Client: The target is cell division inhibitor SulA/protein ImuA from Oceanospirillaceae: MPATQSHSSSGLSYPLDQALNKGLVWQAAQQPCSSASVISSGYQQLNRELPQGGWQAGQVCEIYPHRYGCGDMHILLPVLATLSHQQQWIMMVAPPAIPYAPALTMAGIDTRRLLMVHPKDRKEALWCVEEGLRSGHCSAVMGWLPESDPNSIRRIQLACEASKNFCWLWPDARHQNSASAAPLRLQVTRISAEQANLRFIKRRGRWPGNAFSLSLNSATRTG

The starting minibinder is: MEKYSVIVENGNTIIIENGDIKIILIDPPPIKSIRFVKLEDGRKAIILTDENDKEYIFRFGKKKQ

The two are predicted to dock like this:
């Protein structure tokens, strides 16, 4: 029975594209396809390592940099640029420093859509992330969470799924030694201004990945 | 009504803070009003209203049960 040909997968390679025909239509999937939006990371190598070919709405990604206290946002600049033009806010909870605005602007980010939140109490940062995701006004929430715990990460993942927003977290470094509800967990080692080494230590539905090198200039402007 | 301050810096950067939280907006759309409210469930909220009367509601804090 021939498989149904899909015409909507122009940006992604599906296993069925070479064998698509109309013979065997999946009529049993009468439920609306819960297709969360997927946005290219801006890097071909990173897209290959992401299970859906890009960043997926509704999935928290934990980022573990080589040194805590300075999240490496550089790998996110392309997706943030895309999201900043969608008429919604990008919320940054407790960033360790005020983002370097000229670099953000040069990356194409509309800084008028950035909302920075600095709660007095570090535990409040966890609630700010969850509430930002549930606000209805944010397409993305980023959280630097030195007081993170597994139950709080689980609540954040549930809020992320419900809102179908994007979420990147920089948890307590010791959290990476524990189980987590986050579907994606990524180690980042910045080698230079232009190169980083990445490794997924968790990818929902796939084995952890091998380390790979990412040229930070390969899909976006030089910086 | 919660006590808060609003500072406008260098054109349009808006800094909103009280003793619990600091919020920074870099060159946001024109803001007609800013309100702080305490919700019945114990959370606090900031309500921003733009010139087109669109409201953006941001909630903070742990919900009381």
């Amino acid at each position: 029975m021939p498989a149904t040909q899909s015409h909507s997968s122009s940006g992604l390679s599906y296993p069925l594209d070479q064998a698509l025909n109309k013979g065997l239509v999946w009529q049993a999937a009468q439920q609306p396809c819960s297709s969360a939006s997927v946005i290219s990371s801006g890097y071909q190598q990173l897209n290959r390592e992401l299970p859906q070919g890009g960043w997926q709405a509704g999935q928290v990604c934990e980022i573990y940099p080589h040194r805590y206290g300075c999240g490496d946002m550089h790998i996110l600049l392309p997706v943030l640029a895309t999201l900043s033009h969608q008429q919604q806010w990008i919320m940054m909870v407790a960033p360790p420093a005020i983002p370097y605005a000229p670099a953000l602007t040069m990356a194409g980010i509309d800084t008028r859509r950035l909302l920075m939140v600095h709660p007095k109490d570090r535990k409040e940062a966890l609630w700010c992330v969850e509430e930002g995701l549930r606000s209805g006004h944010c397409s993305a929430v980023m959280g630097w969470l030195p007081e993170s715990d597994p139950n709080s990460i689980r609540r954040i993942q549930l809020a992320c799924e419900a809102s179908k927003n994007f979420c990147w977290l920089w948890p307590d470094a010791r959290h990476q030694n524990s189980a987590s509800a986050a579907p994606l967990r990524l180690q980042v080692t910045r080698i230079s201004a232009e190169q980083a080494n990445l490794r997924f230590i968790k990818r929902r539905g796939r084995w952890p990945g091998n380390a790979f090198s990412l040229s930070l200039n390969s899909a976006t402007r030089t910086g | 009504m919660e006590k808060y301050s609003v500072i406008v810096e260098n054109g349009n950067t808006i800094i909103i803070e009280n003793g619990d939280i600091k919020i920074i907006l870099i060159d946001p759309p024109p803001i007609k009003s800013i309100r702080f409210v305490k919700l019945e469930d114990g959370r606090k909220a900031i309500i921003l209203t733009d010139e087109n009367d669109k409201e953006y509601i941001f909630r903070f804090g742990k919900k009381k049960q």

Consultant: The structures and the effect of every change are computed predictions, not measurements.

Client: What does I24V+I26D+F58Y+R59N do to the binder?

Consultant: Binder I24 and I26 rest on target M116, binder F58 on target W89, M91, L115 and H137, and binder R59 on target E131. The mutant ranks far lower, with no reliable binding arrangement. Adding polar groups at largely hydrophobic contacts may be costly, but no single change can be blamed. The starting sequence remains the working design.

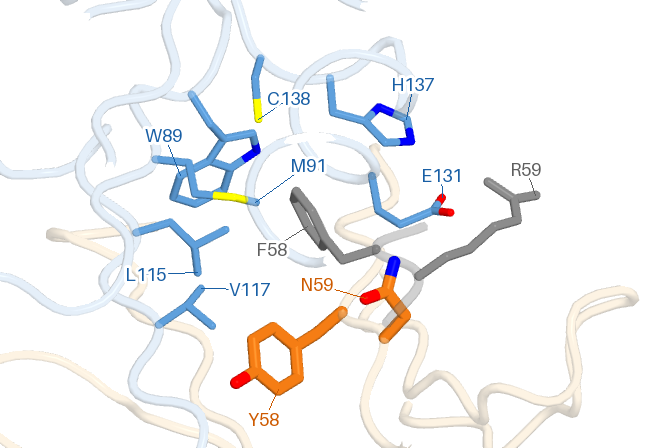
F58Y and R59N, overlaid on the earlier pose near target W89, M91 and E131, with old side chains gray, new ones orange and target residues blue. Dashes in these pictures mark polar contacts in a single prediction; some don't hold up in repeat predictions, and the text doesn't count them.

Client: What about Y56T+F58M+K62W?

Consultant: Binder Y56 and F58 share target W89 and H137, while binder K62 lies against target W127. This is predicted to destabilize the complex greatly, leaving the binder's placement uncertain. Removing two neighboring aromatic rings from one patch is a plausible cause.

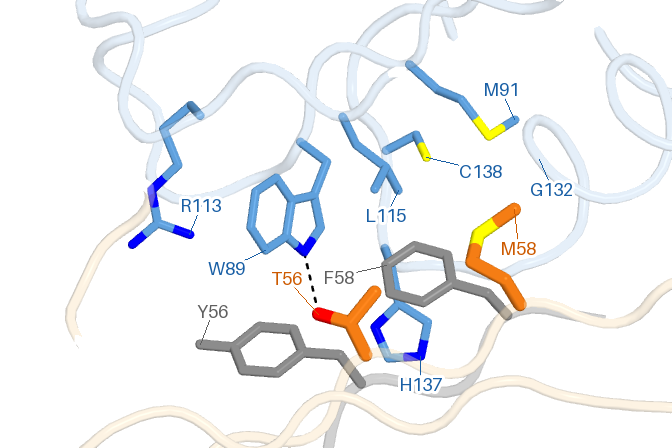
F58M and Y56T near target W89, M91, L115 and H137.

Client: And I26E+I57L+R59H?

Consultant: Binder I26 and R59 touch target M116 and E131 respectively, and the backbone of binder I57 hydrogen-bonds to target H137. The mutant is expected to hurt badly. Its contacts cannot be read with confidence, though a charge may sit poorly beside the target's nonpolar M116.

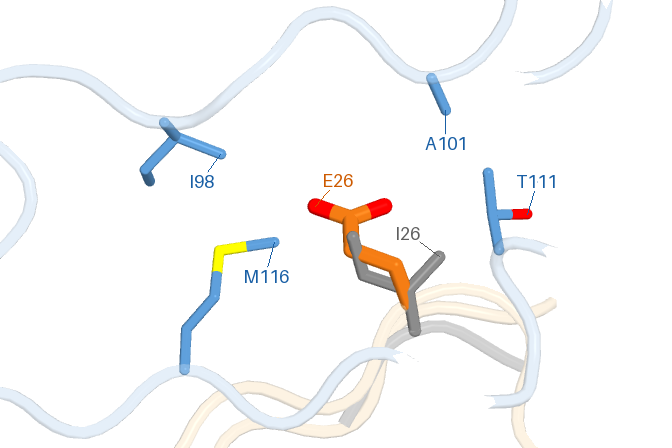
I26E near target I98, T111 and M116.

Client: How does I23L+R43E+E55T+F58I fare?

Consultant: Binder I23 touches target L115, binder R43 forms a salt bridge with target E131, binder E55 grazes target H137, and binder F58 covers the patch around target W89. It ranks far lower, without a dependable pose. Turning the salt bridge into a pair of acids could contribute, as could losing the ring.

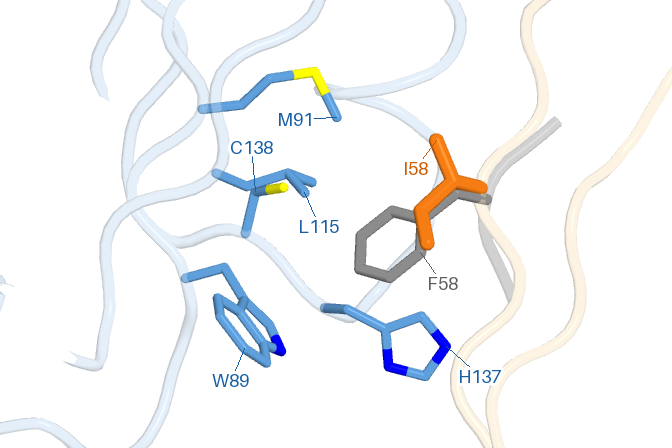
F58I, overlaid on the earlier pose among target W89, M91, L115 and H137.

Client: What happens with I26L+P29A+F58Y?

Consultant: Binder I26 meets target M116, binder P29 skims target W89, R112 and R113, and binder F58 sits among target W89, M91, L115 and H137. The mutant is predicted to destabilize the complex severely, and no clear docking emerges. Tyrosine's hydroxyl may not fit the patch, or the loop changes may disturb the backbone.

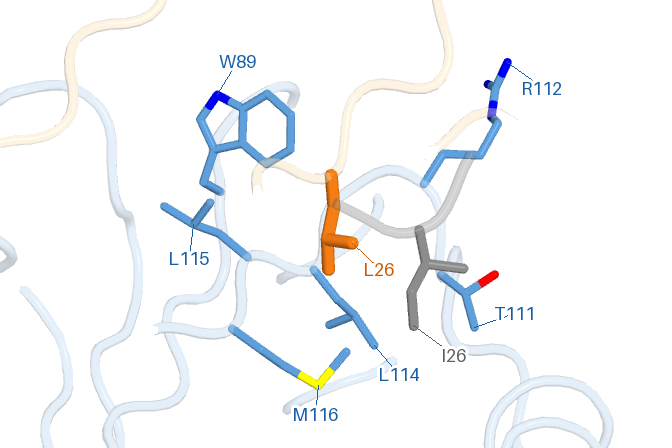
I26L, overlaid on the earlier pose near target T111, L114 and M116.

Client: What about K62Y alone?

Consultant: Binder K62 lies against target W127. The mutant ranks about the same, so lysine stays. Tyrosine keeps that contact, suggesting that its ring offers the tryptophan little beyond what lysine's hydrocarbon stem provides.

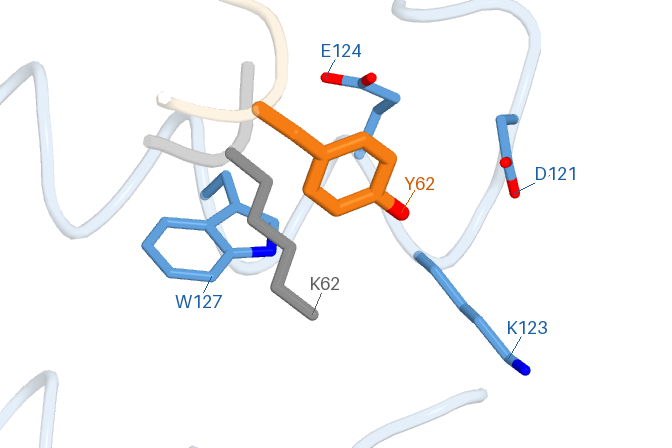
K62Y near target E124 and W127.

Client: And D27N?

Consultant: Binder D27, in a loop, leans on target R112. The predicted effect is negligible, and the change is not kept. Asparagine only brushes that arginine, while binder I26 gains contact with target T111, so the shifts may cancel.

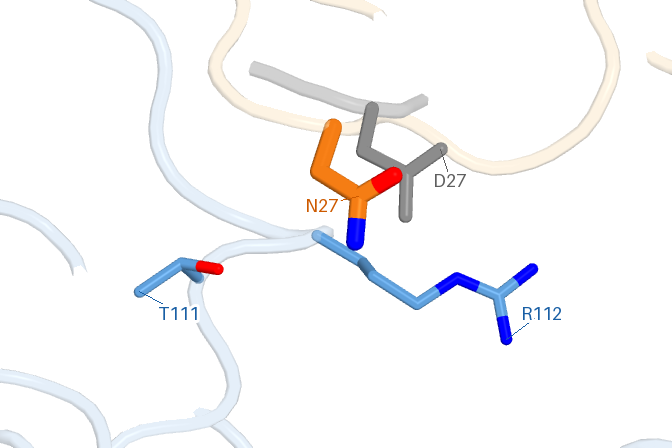
D27N beside target T111 and R112.

Client: What does E55H do?

Consultant: Binder E55 has only a glancing contact with target H137. The ranking is essentially unchanged, and glutamate stays. Histidine is just as marginal there, probably because this position lies at the rim of the interface.

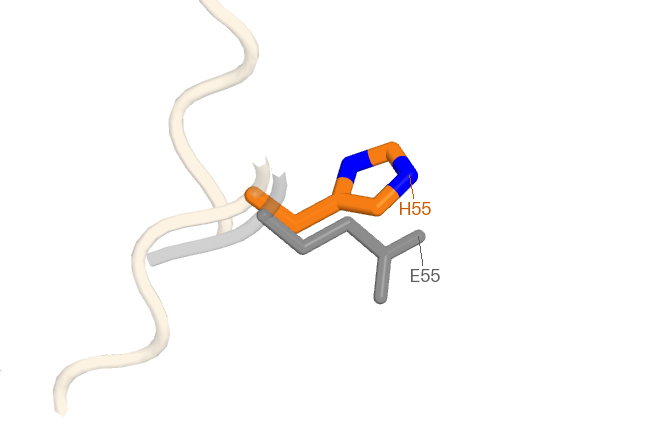
E55H, with no target residue near enough to be drawn.

Client: How about Y56R?

Consultant: Binder Y56, on a strand, presses against target W89 and H137. The change is expected to hurt and is dropped. Arginine still touches target W89 but brings its positive charge near target R113, and binder I57 loses its backbone hydrogen bond to target H137. Repulsion and loss of the ring likely both matter.

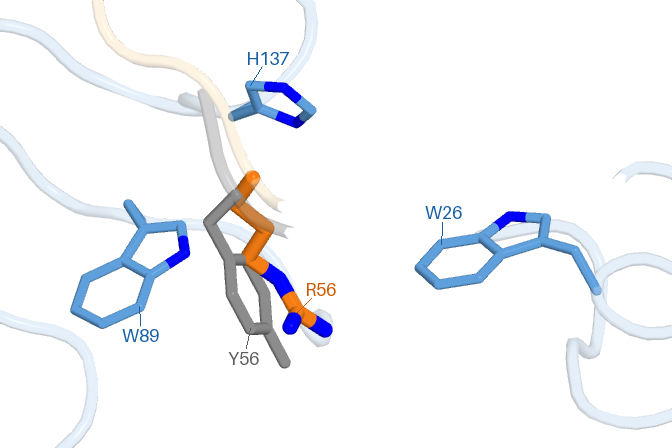
Y56R near target W26, W89 and H137, with the old binder overlaid on the new pose.

Client: And L25I+I57V+F58M?

Consultant: Binder L25 and F58 both contact target W89 and L115, and binder I57 bonds through its backbone to target H137. The mutant ranks far lower and has no trustworthy pose. All three replacements are hydrophobic, so shape seems to matter as well as greasiness.

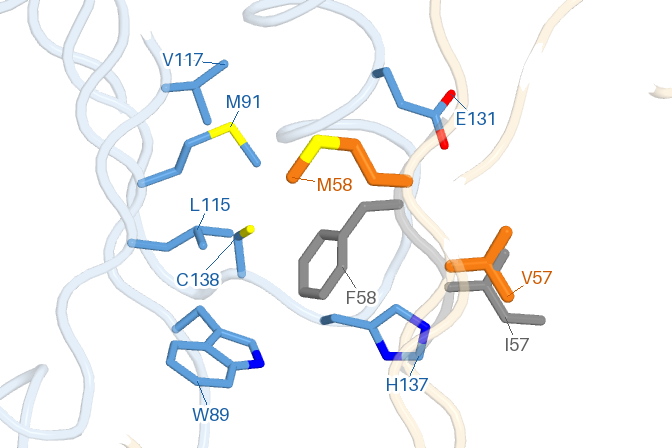
F58M and I57V near target W89, M91, L115 and H137.

Client: What happens with I26P?

Consultant: Binder I26 sits in the loop just after a strand, touching target M116. The change is predicted to stabilize the complex, and this mutant becomes the working design. Proline keeps that contact and adds target L114. Its ring restricts the backbone, which may hold the loop against this nonpolar surface in a way aspartate, glutamate and leucine would not.

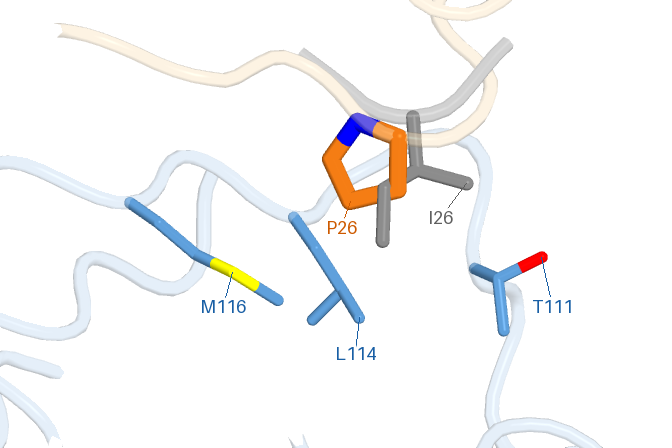
I26P beside target T111, L114 and M116.

Client: On that background, what about D27N+I57V+R59P+G61S?

Consultant: Binder D27 now only grazes target T111 and R112. Binder I57 bonds to target H137, binder R59 rests on target E131, and binder G61 skims target E124, W127 and E131. The mutant ranks higher, so all four changes join the working design.

Binder N27 contacts and hydrogen-bonds to target T111, while the other three positions keep their contacts. Binder Y56 gains a hydrogen bond to target R113, and binder I21 loses target V117. The new bonds and a stiffer backbone at binder P59 may help, but credit cannot be assigned, and D27N alone was neutral before I26P.

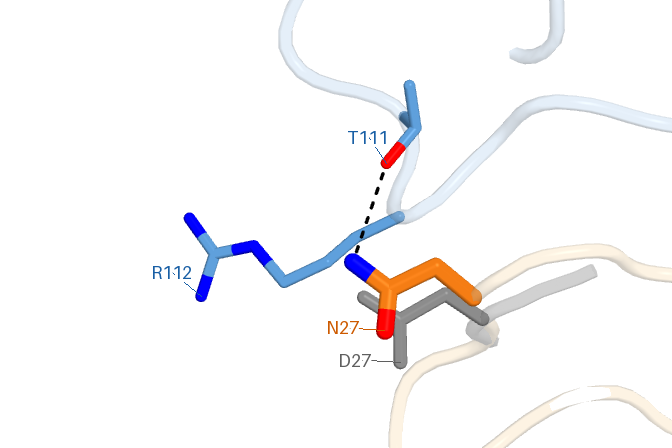
D27N with target T111 and R112.

Client: How does K62P fare?

Consultant: Binder K62 still lies against target W127. The change is expected to make little difference and is left out. Proline touches the tryptophan as lysine and tyrosine do, so this contact appears undemanding.

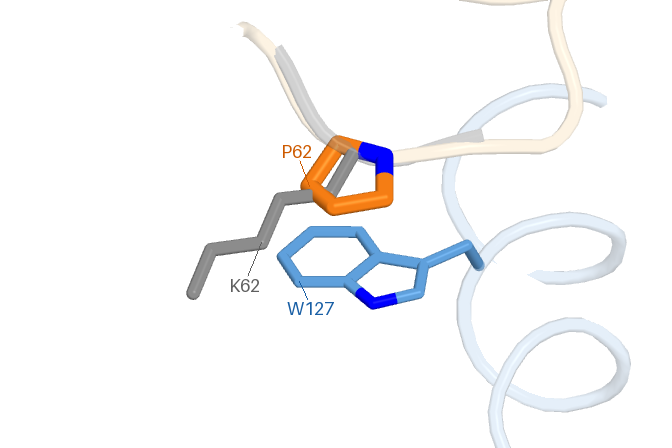
K62P beside target W127.

Client: And I21V?

Consultant: Binder I21, on a strand, touches target P119. The mutant ranks level with the working design, which stays as it is. Valine reaches the same proline, so isoleucine's extra carbon seems dispensable.

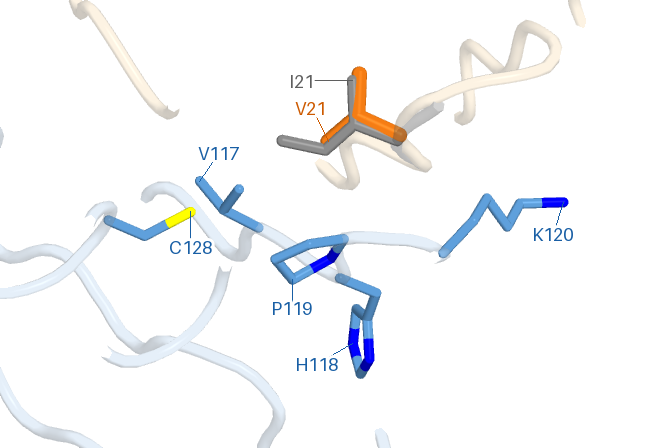
I21V near target V117, H118 and P119.

Client: What about I14L+I21V+P29E?

Consultant: Binder I14 has no consistent target contact, binder I21 touches target P119, and binder P29 now rests on target R112. The mutant is expected to help and becomes the working design.

Binder V21 keeps its contact, while binder L14 and E29 make no steady ones. Binder N27 and P30 settle against target R112, and binder K22 against target H118, though N27 loses its hydrogen bond to target T111. Since I21V alone is neutral, the gain probably involves the other changes, perhaps through a shift of the loop. The contacts do not clearly explain it.

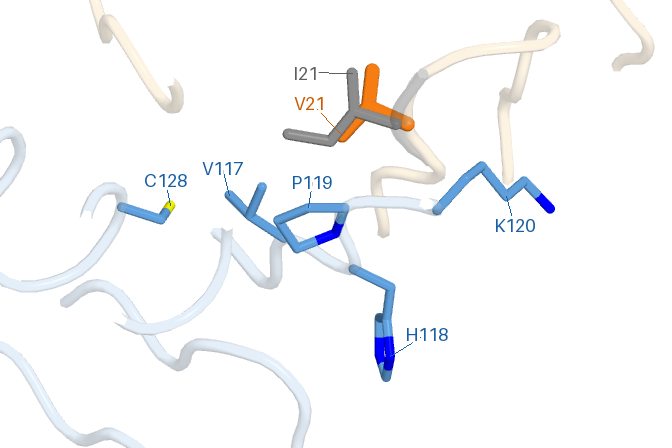
I21V with target V117, H118, P119 and K120.

Client: Which design is best overall?

Consultant: The one carrying I14L+I21V+I26P+D27N+P29E+I57V+R59P+G61S. It ranks far higher than the start and has a confidently predicted interface: MEKYSVIVENGNTLIIENGDVKIILPNPEPIKSIRFVKLEDGRKAIILTDENDKEYVFPFSKKKQ

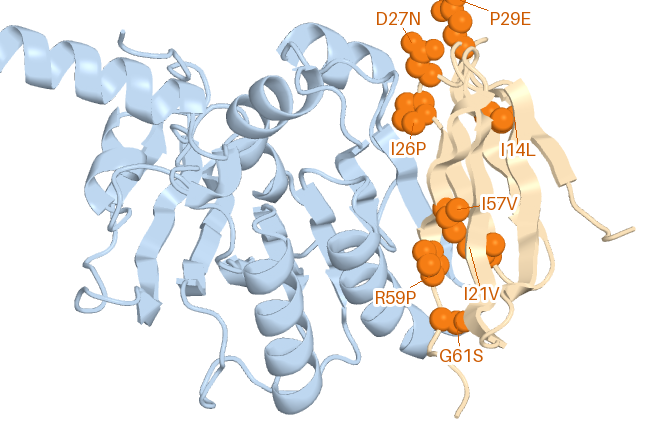
The whole final complex, with the target pale blue, the binder pale orange and side chains that differ from the start as orange spheres.

Client: So what does this target want from a binder?

Consultant: The predictions favor backbone pairing of binder D20, K22 and I24 with target K120, H118 and M116, supported by aliphatic side chains at binder positions 21, 23, 24 and 25. Proline at binder 26, against target L114 and M116, is the only change predicted to help on its own.

They also favor aromatic rings at binder Y56 and F58, covering the patch around target W89 and H137. Every mutant replacing F58 ranks far lower, although each carries other changes too. Around this core, the best design pairs opposite charges: binder E17, R43, K44 and D50 with target K120, E131, E124 and R113, respectively. Binder positions 55 and 62 tolerate the single changes tried.

The predictions argue against arginine at binder 56, near target R113. More tentatively, they disfavor acids at binder 26 or 43, and reshaping several hydrophobic contacts at once.